# Substitutions in a minibinder against a STAS domain-containing protein

The target was a STAS domain-containing protein from Colwelliaceae.

Target sequence: MIKFPNDLTIAQVDEYRALIIPLIDDQDVITIDDSELTRIDTIGVQFILAVVTYITAQGKEIKWQSKSSVLKESIQKLGISDAILLQYIMD

Starting binder: SNNMTPEERAKKLREEYRRQVRAQAKALKILEQELEDKSPEEREEILKKAKEEFQKYIDDLKEKEKQ

Predicted structure:
């Protein structure tokens, strides 16, 4: 349902937020696909965390098998310690 | 599942709000380090945009709290 683009940086996050909020609001189970994501910055990582937070704050289920090596590397490099996000990334 | 009581929902939203605030503070510190090589004008613009986007995430959570 939510498919991240090749580039997720300051240039993309506002448009993507506007697209996905209604999708999350209308469903109880949210599928995330990061397979095309190849370029991300600190803003993009914070955006992904914000998306996960928005879903879990509503008690909704996330289905996410993370495939993006760029995302995993960025989370490790930035020292992200958020336990909810890490359960999907370190799997 | 949408079976949370209003009290459980409010508590979860407050906790997620706190997590988001802490994460944003850390992201801004990291971003400041990444921007050391940029001109002062570029740094100010990028930081301004980042703060504006981060506030939208907080506002989204607050909007759900009103429900």
């Amino acid at each position: 349902m939510i498919k991240f683009p090749n580039d997720l940086t300051i240039a993309q996050v506002d448009e993507y937020r506007a697209l996905i909020i209604p999708l999350i609001d209308d469903q109880d189970v949210i599928t995330i696909d990061d397979s095309e994501l190849t370029r991300i910055d600190t803003i993009g990582v914070q955006f992904i965390l914000a998306v996960v937070t928005y879903i879990t704050a509503q008690g909704k289920e996330i289905k996410w098998q993370s495939k993006s090596s760029v995302l995993k590397e960025s989370i490790q490099k930035l020292g992200i310690s958020d336990a909810i996000l890490l359960q999907y990334i370190m799997d | 599942s949408n079976n949370m009581t209003p009290e459980e929902r409010a508590k979860k939203l407050r906790e997620e709000y706190r997590r988001q605030v802490r994460a944003q503070a850390k992201a801004l510190k990291i971003l400041e380090q990444e921007l050391e090589d940029k001109s002062p004008e570029e740094r100010e613009e990028i930081l301004k945009k980042a703060k504006e986007e981060f506030q939208k995430y907080i506002d989204d959570l607050k909007e759900k709290e009103k429900q």

All structures were computed, so every effect on binding below is a prediction rather than a measurement.

1. Predicted binding after E53F was far worse than that of the parent sequence, meaning the best design so far. In the binder's second helix, E53 had rested against target V13 and D14. Phenylalanine removed a negative charge from beside target D14, yet no reliable complex emerged, leaving the loss unexplained.

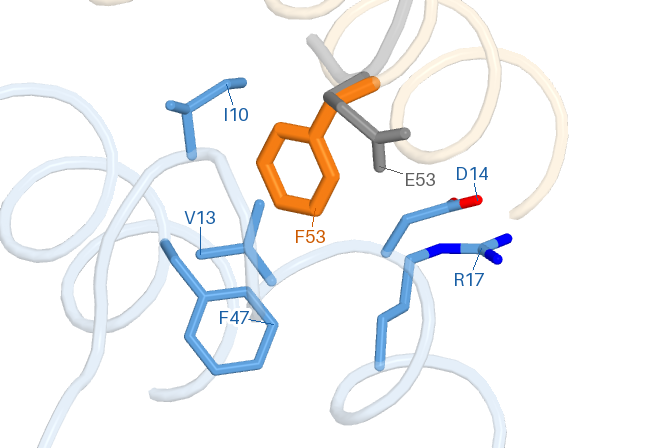
Binder E53F, with the old side chain in gray, the new one in orange, and target I10, V13, D14, R17 and F47 in blue. Throughout, dashed lines are the polar contacts of just the one model drawn; the text follows the consensus of the predictions, so the two can differ.

2. With E34R, modelled binding suffered badly. E34, in the binder's first helix, had made a hydrogen bond to target T42, and the variant could not be placed with confidence. A carboxylate can accept a bond from threonine's hydroxyl, a role that arginine probably could not fill.

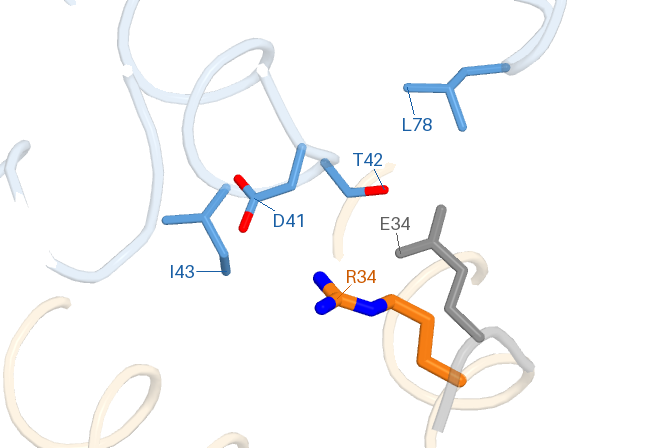
Binder E34R, laid onto the parent's pose, near target D41, T42, I43 and L78.

3. Swapping in E34K, E53Q and Y57F gave a much weaker predicted binder. Besides the two sites already described, this altered second-helix Y57, which had lain against target R17, F47 and A50. The binding mode was uncertain, and no single substitution could be blamed.

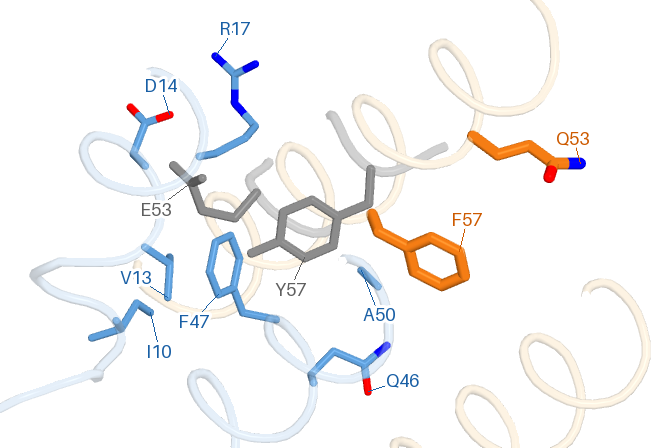
Binder Y57F and E53Q near target V13, D14, R17, F47 and A50.

4. For the N2R, E34Y and Y57N variant, computed binding strength shrank sharply. The binder's loop residue N2 had only grazed target D28, Q58 and K60. No dependable complex was found. Losing the E34 bond to target T42 was a possible cause shared with variants 2 and 3.

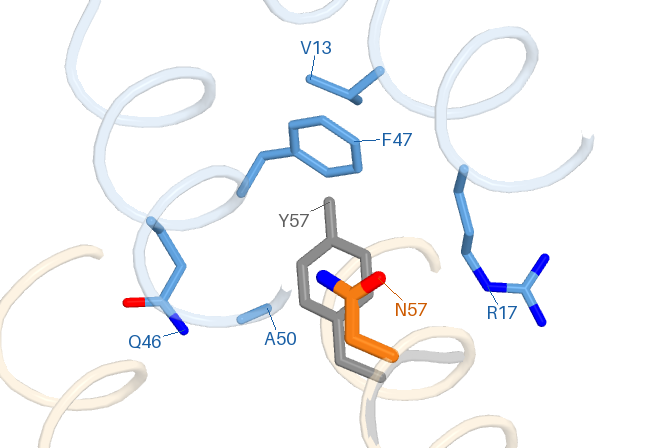
Binder Y57N, laid onto the parent's pose, near target R17, F47 and A50.

5. Binding after F54M was predicted to be far worse than that of the parent sequence. The ring of F54, in the binder's second helix, had sat against target I43 and Q46. With methionine the binder had no convincing placement, perhaps because a flexible chain replaced a flat, rigid surface.

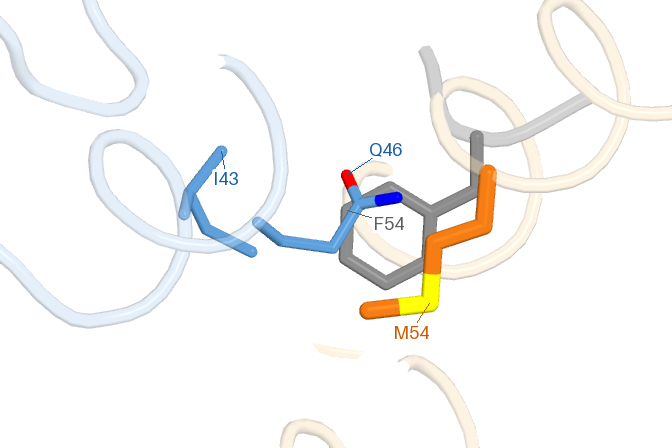
Binder F54M beside target I43 and Q46.

6. With E16A, predicted binding improved greatly. In the binder's first helix, E16 had pressed against target T53 and A57, which alanine only brushed. Binder Q20 gained a hydrogen bond to target T53, while binder K12 and R19 lost their packing against target A57 and I84, respectively. The likely benefit was the removal of bulk and charge from a close, uncharged patch. E16A was carried forward.

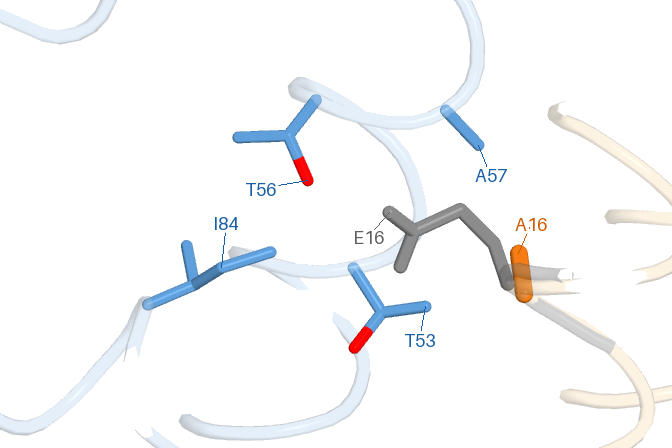
Binder E16A facing target T53, T56, A57 and I84.

7. Swapping K64T into the new parent sequence left a far weaker predicted binder. Near the end of the second helix, K64 had formed a salt bridge with target D25 and lain along target Y54 and Q58. No trustworthy complex resulted. Threonine, short and neutral, could presumably supply neither the reach nor the charge.

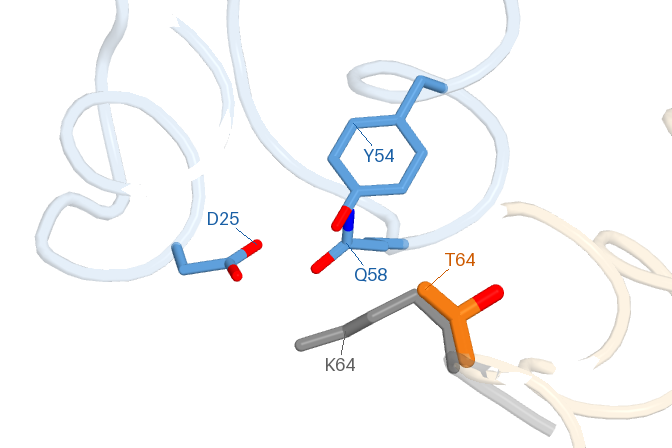
Binder K64T, laid onto the parent's pose, near target D25, Y54 and Q58.

8. For the A23Y, Q24H and K56D variant, expected binding strength fell steeply. Binder A23 had skimmed target Q46 and L49, binder Q24 had contacted target Q46, and binder K56 had paired with target D14 while touching target R17. The placement became uncertain. Crowding by tyrosine and repulsion between aspartate and target D14 were both plausible, but neither was isolated.

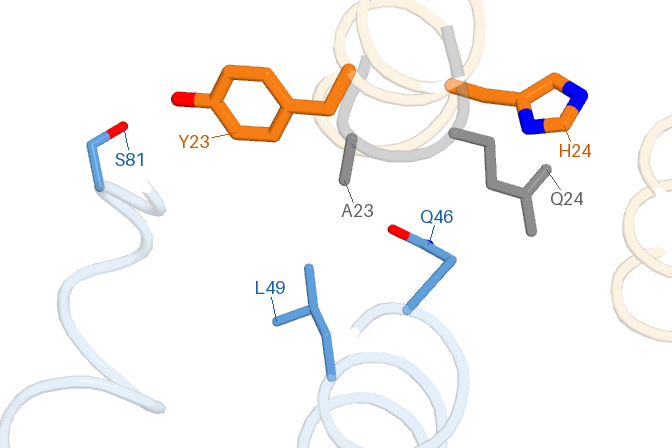
Binder A23Y and Q24H, laid onto the parent's pose, near target Q46, L49 and S81.

9. Modelled binding after A16Y was far worse than that of the parent sequence. Alanine's light touch on target T53 and A57 gave way to an unreliable complex. Together with variant 6, this suggested little room for a large side chain, charged or not.

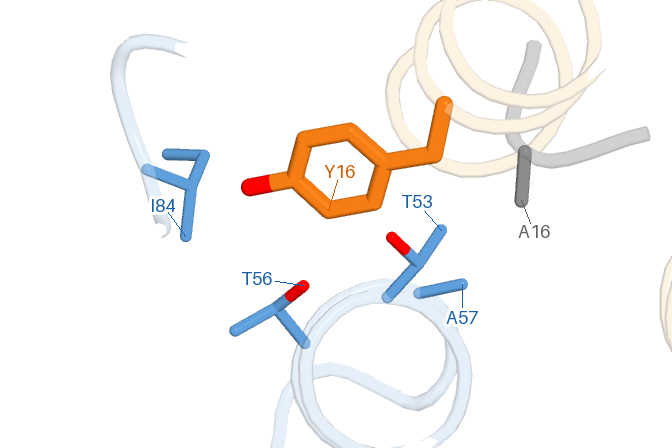
Binder A16Y facing target T53, T56, A57 and I84.

10. With F54Y, predicted binding suffered heavily. The ring lost its contacts with target I43 and Q46 and met target A50 instead. The added hydroxyl may have been hard to accommodate where phenylalanine had fitted.

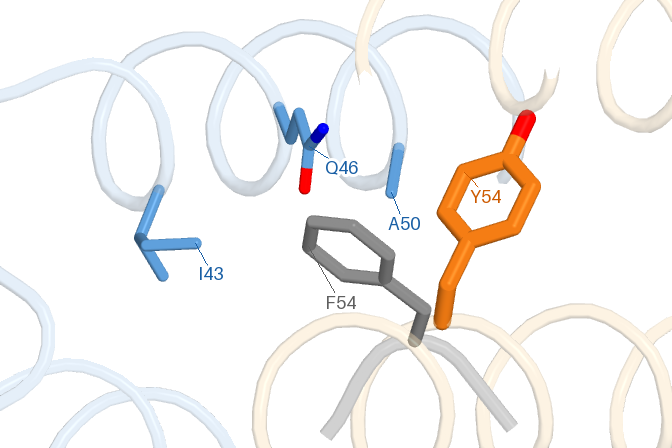
Binder F54Y with target I43, Q46 and A50.

11. With Y57M swapped in, the binder was expected to bind much like the parent sequence. Methionine kept the contacts with target F47 and A50 but not R17. Binder Q20 moved its hydrogen bond from target T53 to Q46, and binder K56 and D60 gained packing against target D14 and I21, respectively. These shifts may have balanced out, and the substitution was not kept.

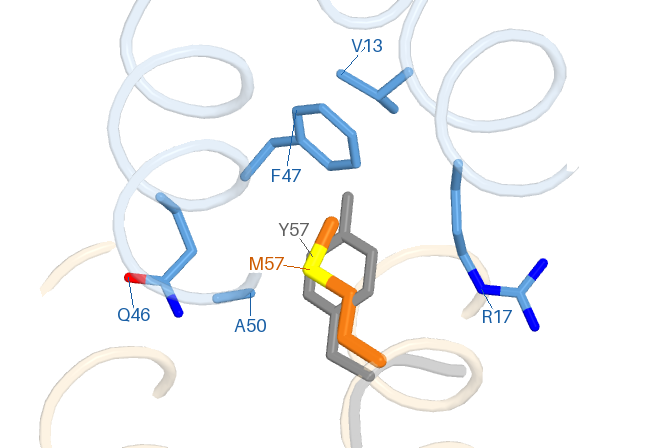
Binder Y57M near target R17, F47 and A50.

12. For the Y57S variant, predicted binding strength persisted at about the same level. Serine exchanged tyrosine's packing for a hydrogen bond to target R17. Binder K12 regained target A57, while binder Q20 bonded to target Q46 and leaned on target T53. An aromatic ring thus seemed dispensable here, although the parent sequence retained Y57.

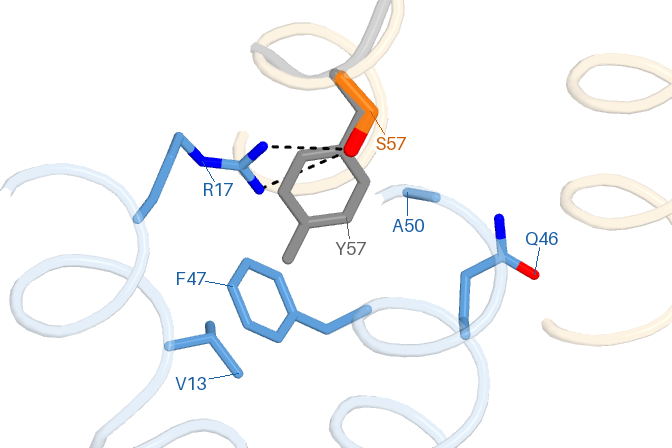
Binder Y57S near target R17, F47 and A50.

13. Computed binding after S1T, A16L and A23S was far worse than that of the parent sequence. The binder's first residue lost its contact with target G59. Its L16 met target T53, T56 and A57, its S23 hydrogen-bonded to target Q46, and its L61 reached target T53. The added contacts did not explain the decline. Bulk at binder position 16 was again a suspect, though not the only change.

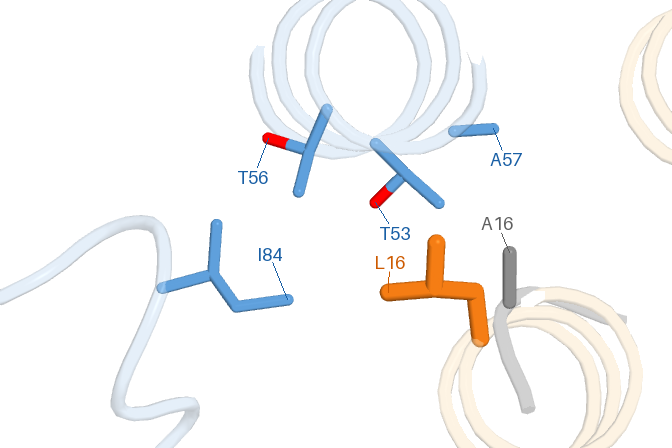
Binder A16L facing target T53, T56, A57 and I84.

14. With F54I, modelled binding suffered. Isoleucine kept the contact with target Q46 but lost target I43, while binder Y57 also came against target Q46. The loss was smaller than with methionine or tyrosine, but it suggested that phenylalanine's shape mattered as well as its hydrophobicity.

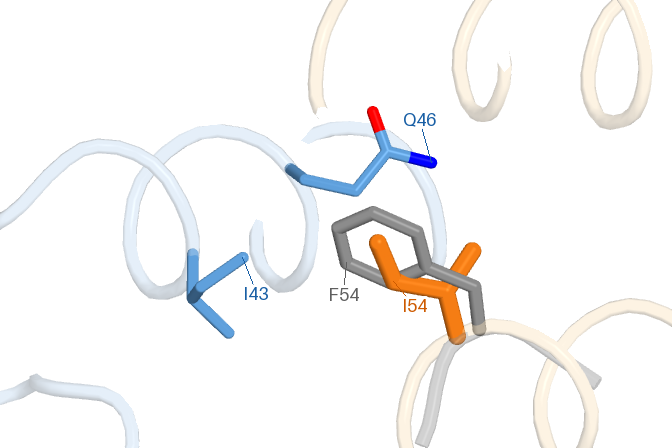
Binder F54I beside target I43 and Q46.

15. Swapping in Q24E, E53F and I58L produced a stronger predicted binder. Its E24 still contacted target Q46, and its L58, like the isoleucine before, had no lasting target contact. Binder F53 covered target I10 as well as V13 and D14, without glutamate's like charge. Elsewhere, binder L61 met target T53, binder Q20 lost its bond to that threonine, and binder K56 came near the like charge of target R17. Wider nonpolar packing may have helped, but E53F alone had fared very poorly in variant 1, so any benefit apparently depended on E16A or the accompanying substitutions. All three were carried forward.

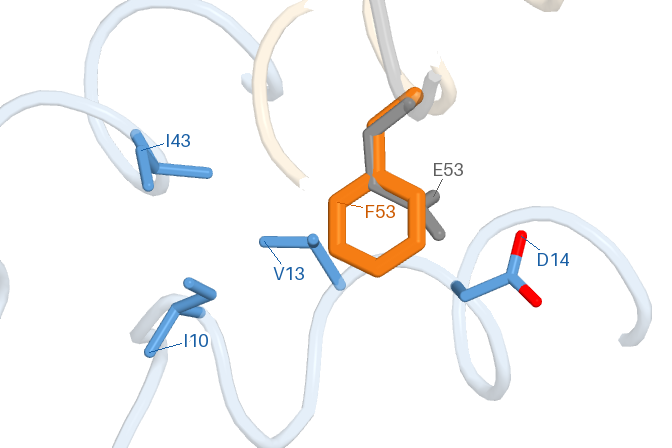
Binder E53F with target I10, V13, D14 and I43.

16. For the M4W, E34M and F53R variant, predicted binding strength shrank greatly. The binder sat differently on the target, and its loop residue 4 lost target Q58. Binder residue 34 gave up its bond to target T42 and lay among target R17, I21, A50, V51 and Y54. Binder residue 53 left target I10, V13 and D14 for I84. Losing these anchors together may have allowed the move.

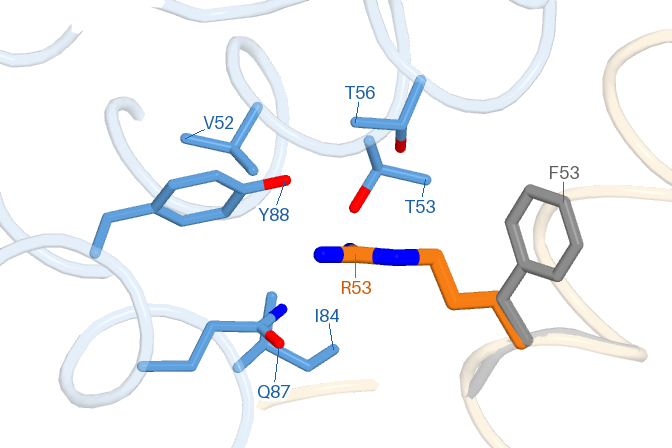
Binder F53R, with the old binder laid onto the new pose, near target V52, T53, T56, I84, Q87 and Y88.

17. Expected binding after E24R, L31A and K56R was far worse than that of the parent sequence. Binder R24 lost target Q46, and binder A31 only grazed target T42 and I43, where leucine had packed against I43. Binder R56 preserved the salt bridge to target D14. Binder F53 gained target F47, while binder L61 lost target T53. The first-helix losses at positions 24 and 31 seemed the likelier causes, though neither was tested alone.

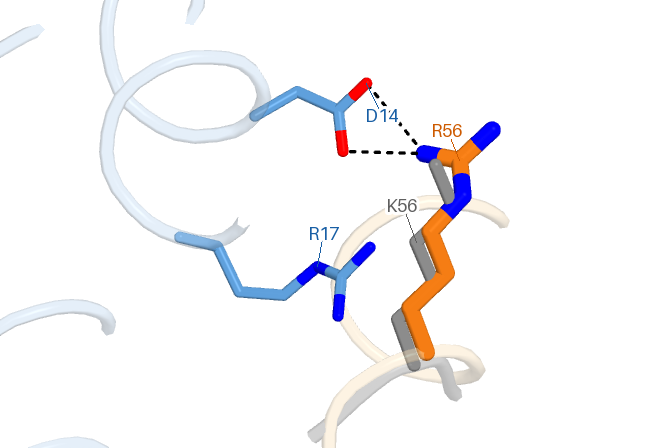
Binder K56R beside target D14 and R17.

The best design was variant 15, which carried E16A, Q24E, E53F and I58L. Its interface was modelled with confidence, and it was predicted to bind far better than the starting binder.

Final binder: SNNMTPEERAKKLREAYRRQVRAEAKALKILEQELEDKSPEEREEILKKAKEFFQKYLDDLKEKEKQ

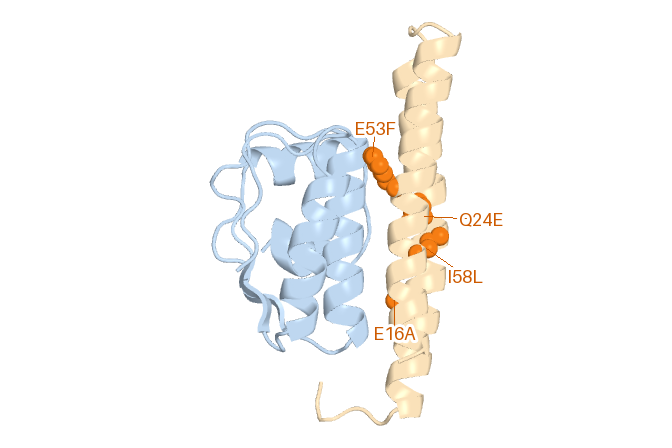
The final complex, with the target in pale blue, the binder in pale orange and the side chains that differ from the start as orange spheres.

The predictions favored a binder that covered the target's nonpolar patches with well-fitted side chains. The clearest case was binder F54 against target I43 and Q46, where methionine, tyrosine and isoleucine all did worse. Binder L31 against target I43 and binder F53 against target I10 and V13 extended this packing, although F53 was favored only alongside other substitutions. At binder position 16, facing target T53 and A57, small alanine was preferred. Binder position 57 was more tolerant, accepting methionine or serine.

The favored polar contacts were binder E34 with target T42 and binder K64 with target D25, each supported by a single substitution. The best design also kept salt bridges from binder K56 to target D14 and from binder D60 to target R17, the latter never varied. The predictions argued against bulk at binder position 16 and against replacing E34, F54 or K64. More tentatively, since these came only in combination, they disfavored enlarging binder A23, placing arginine at 24, trimming L31 or reversing the charge of K56.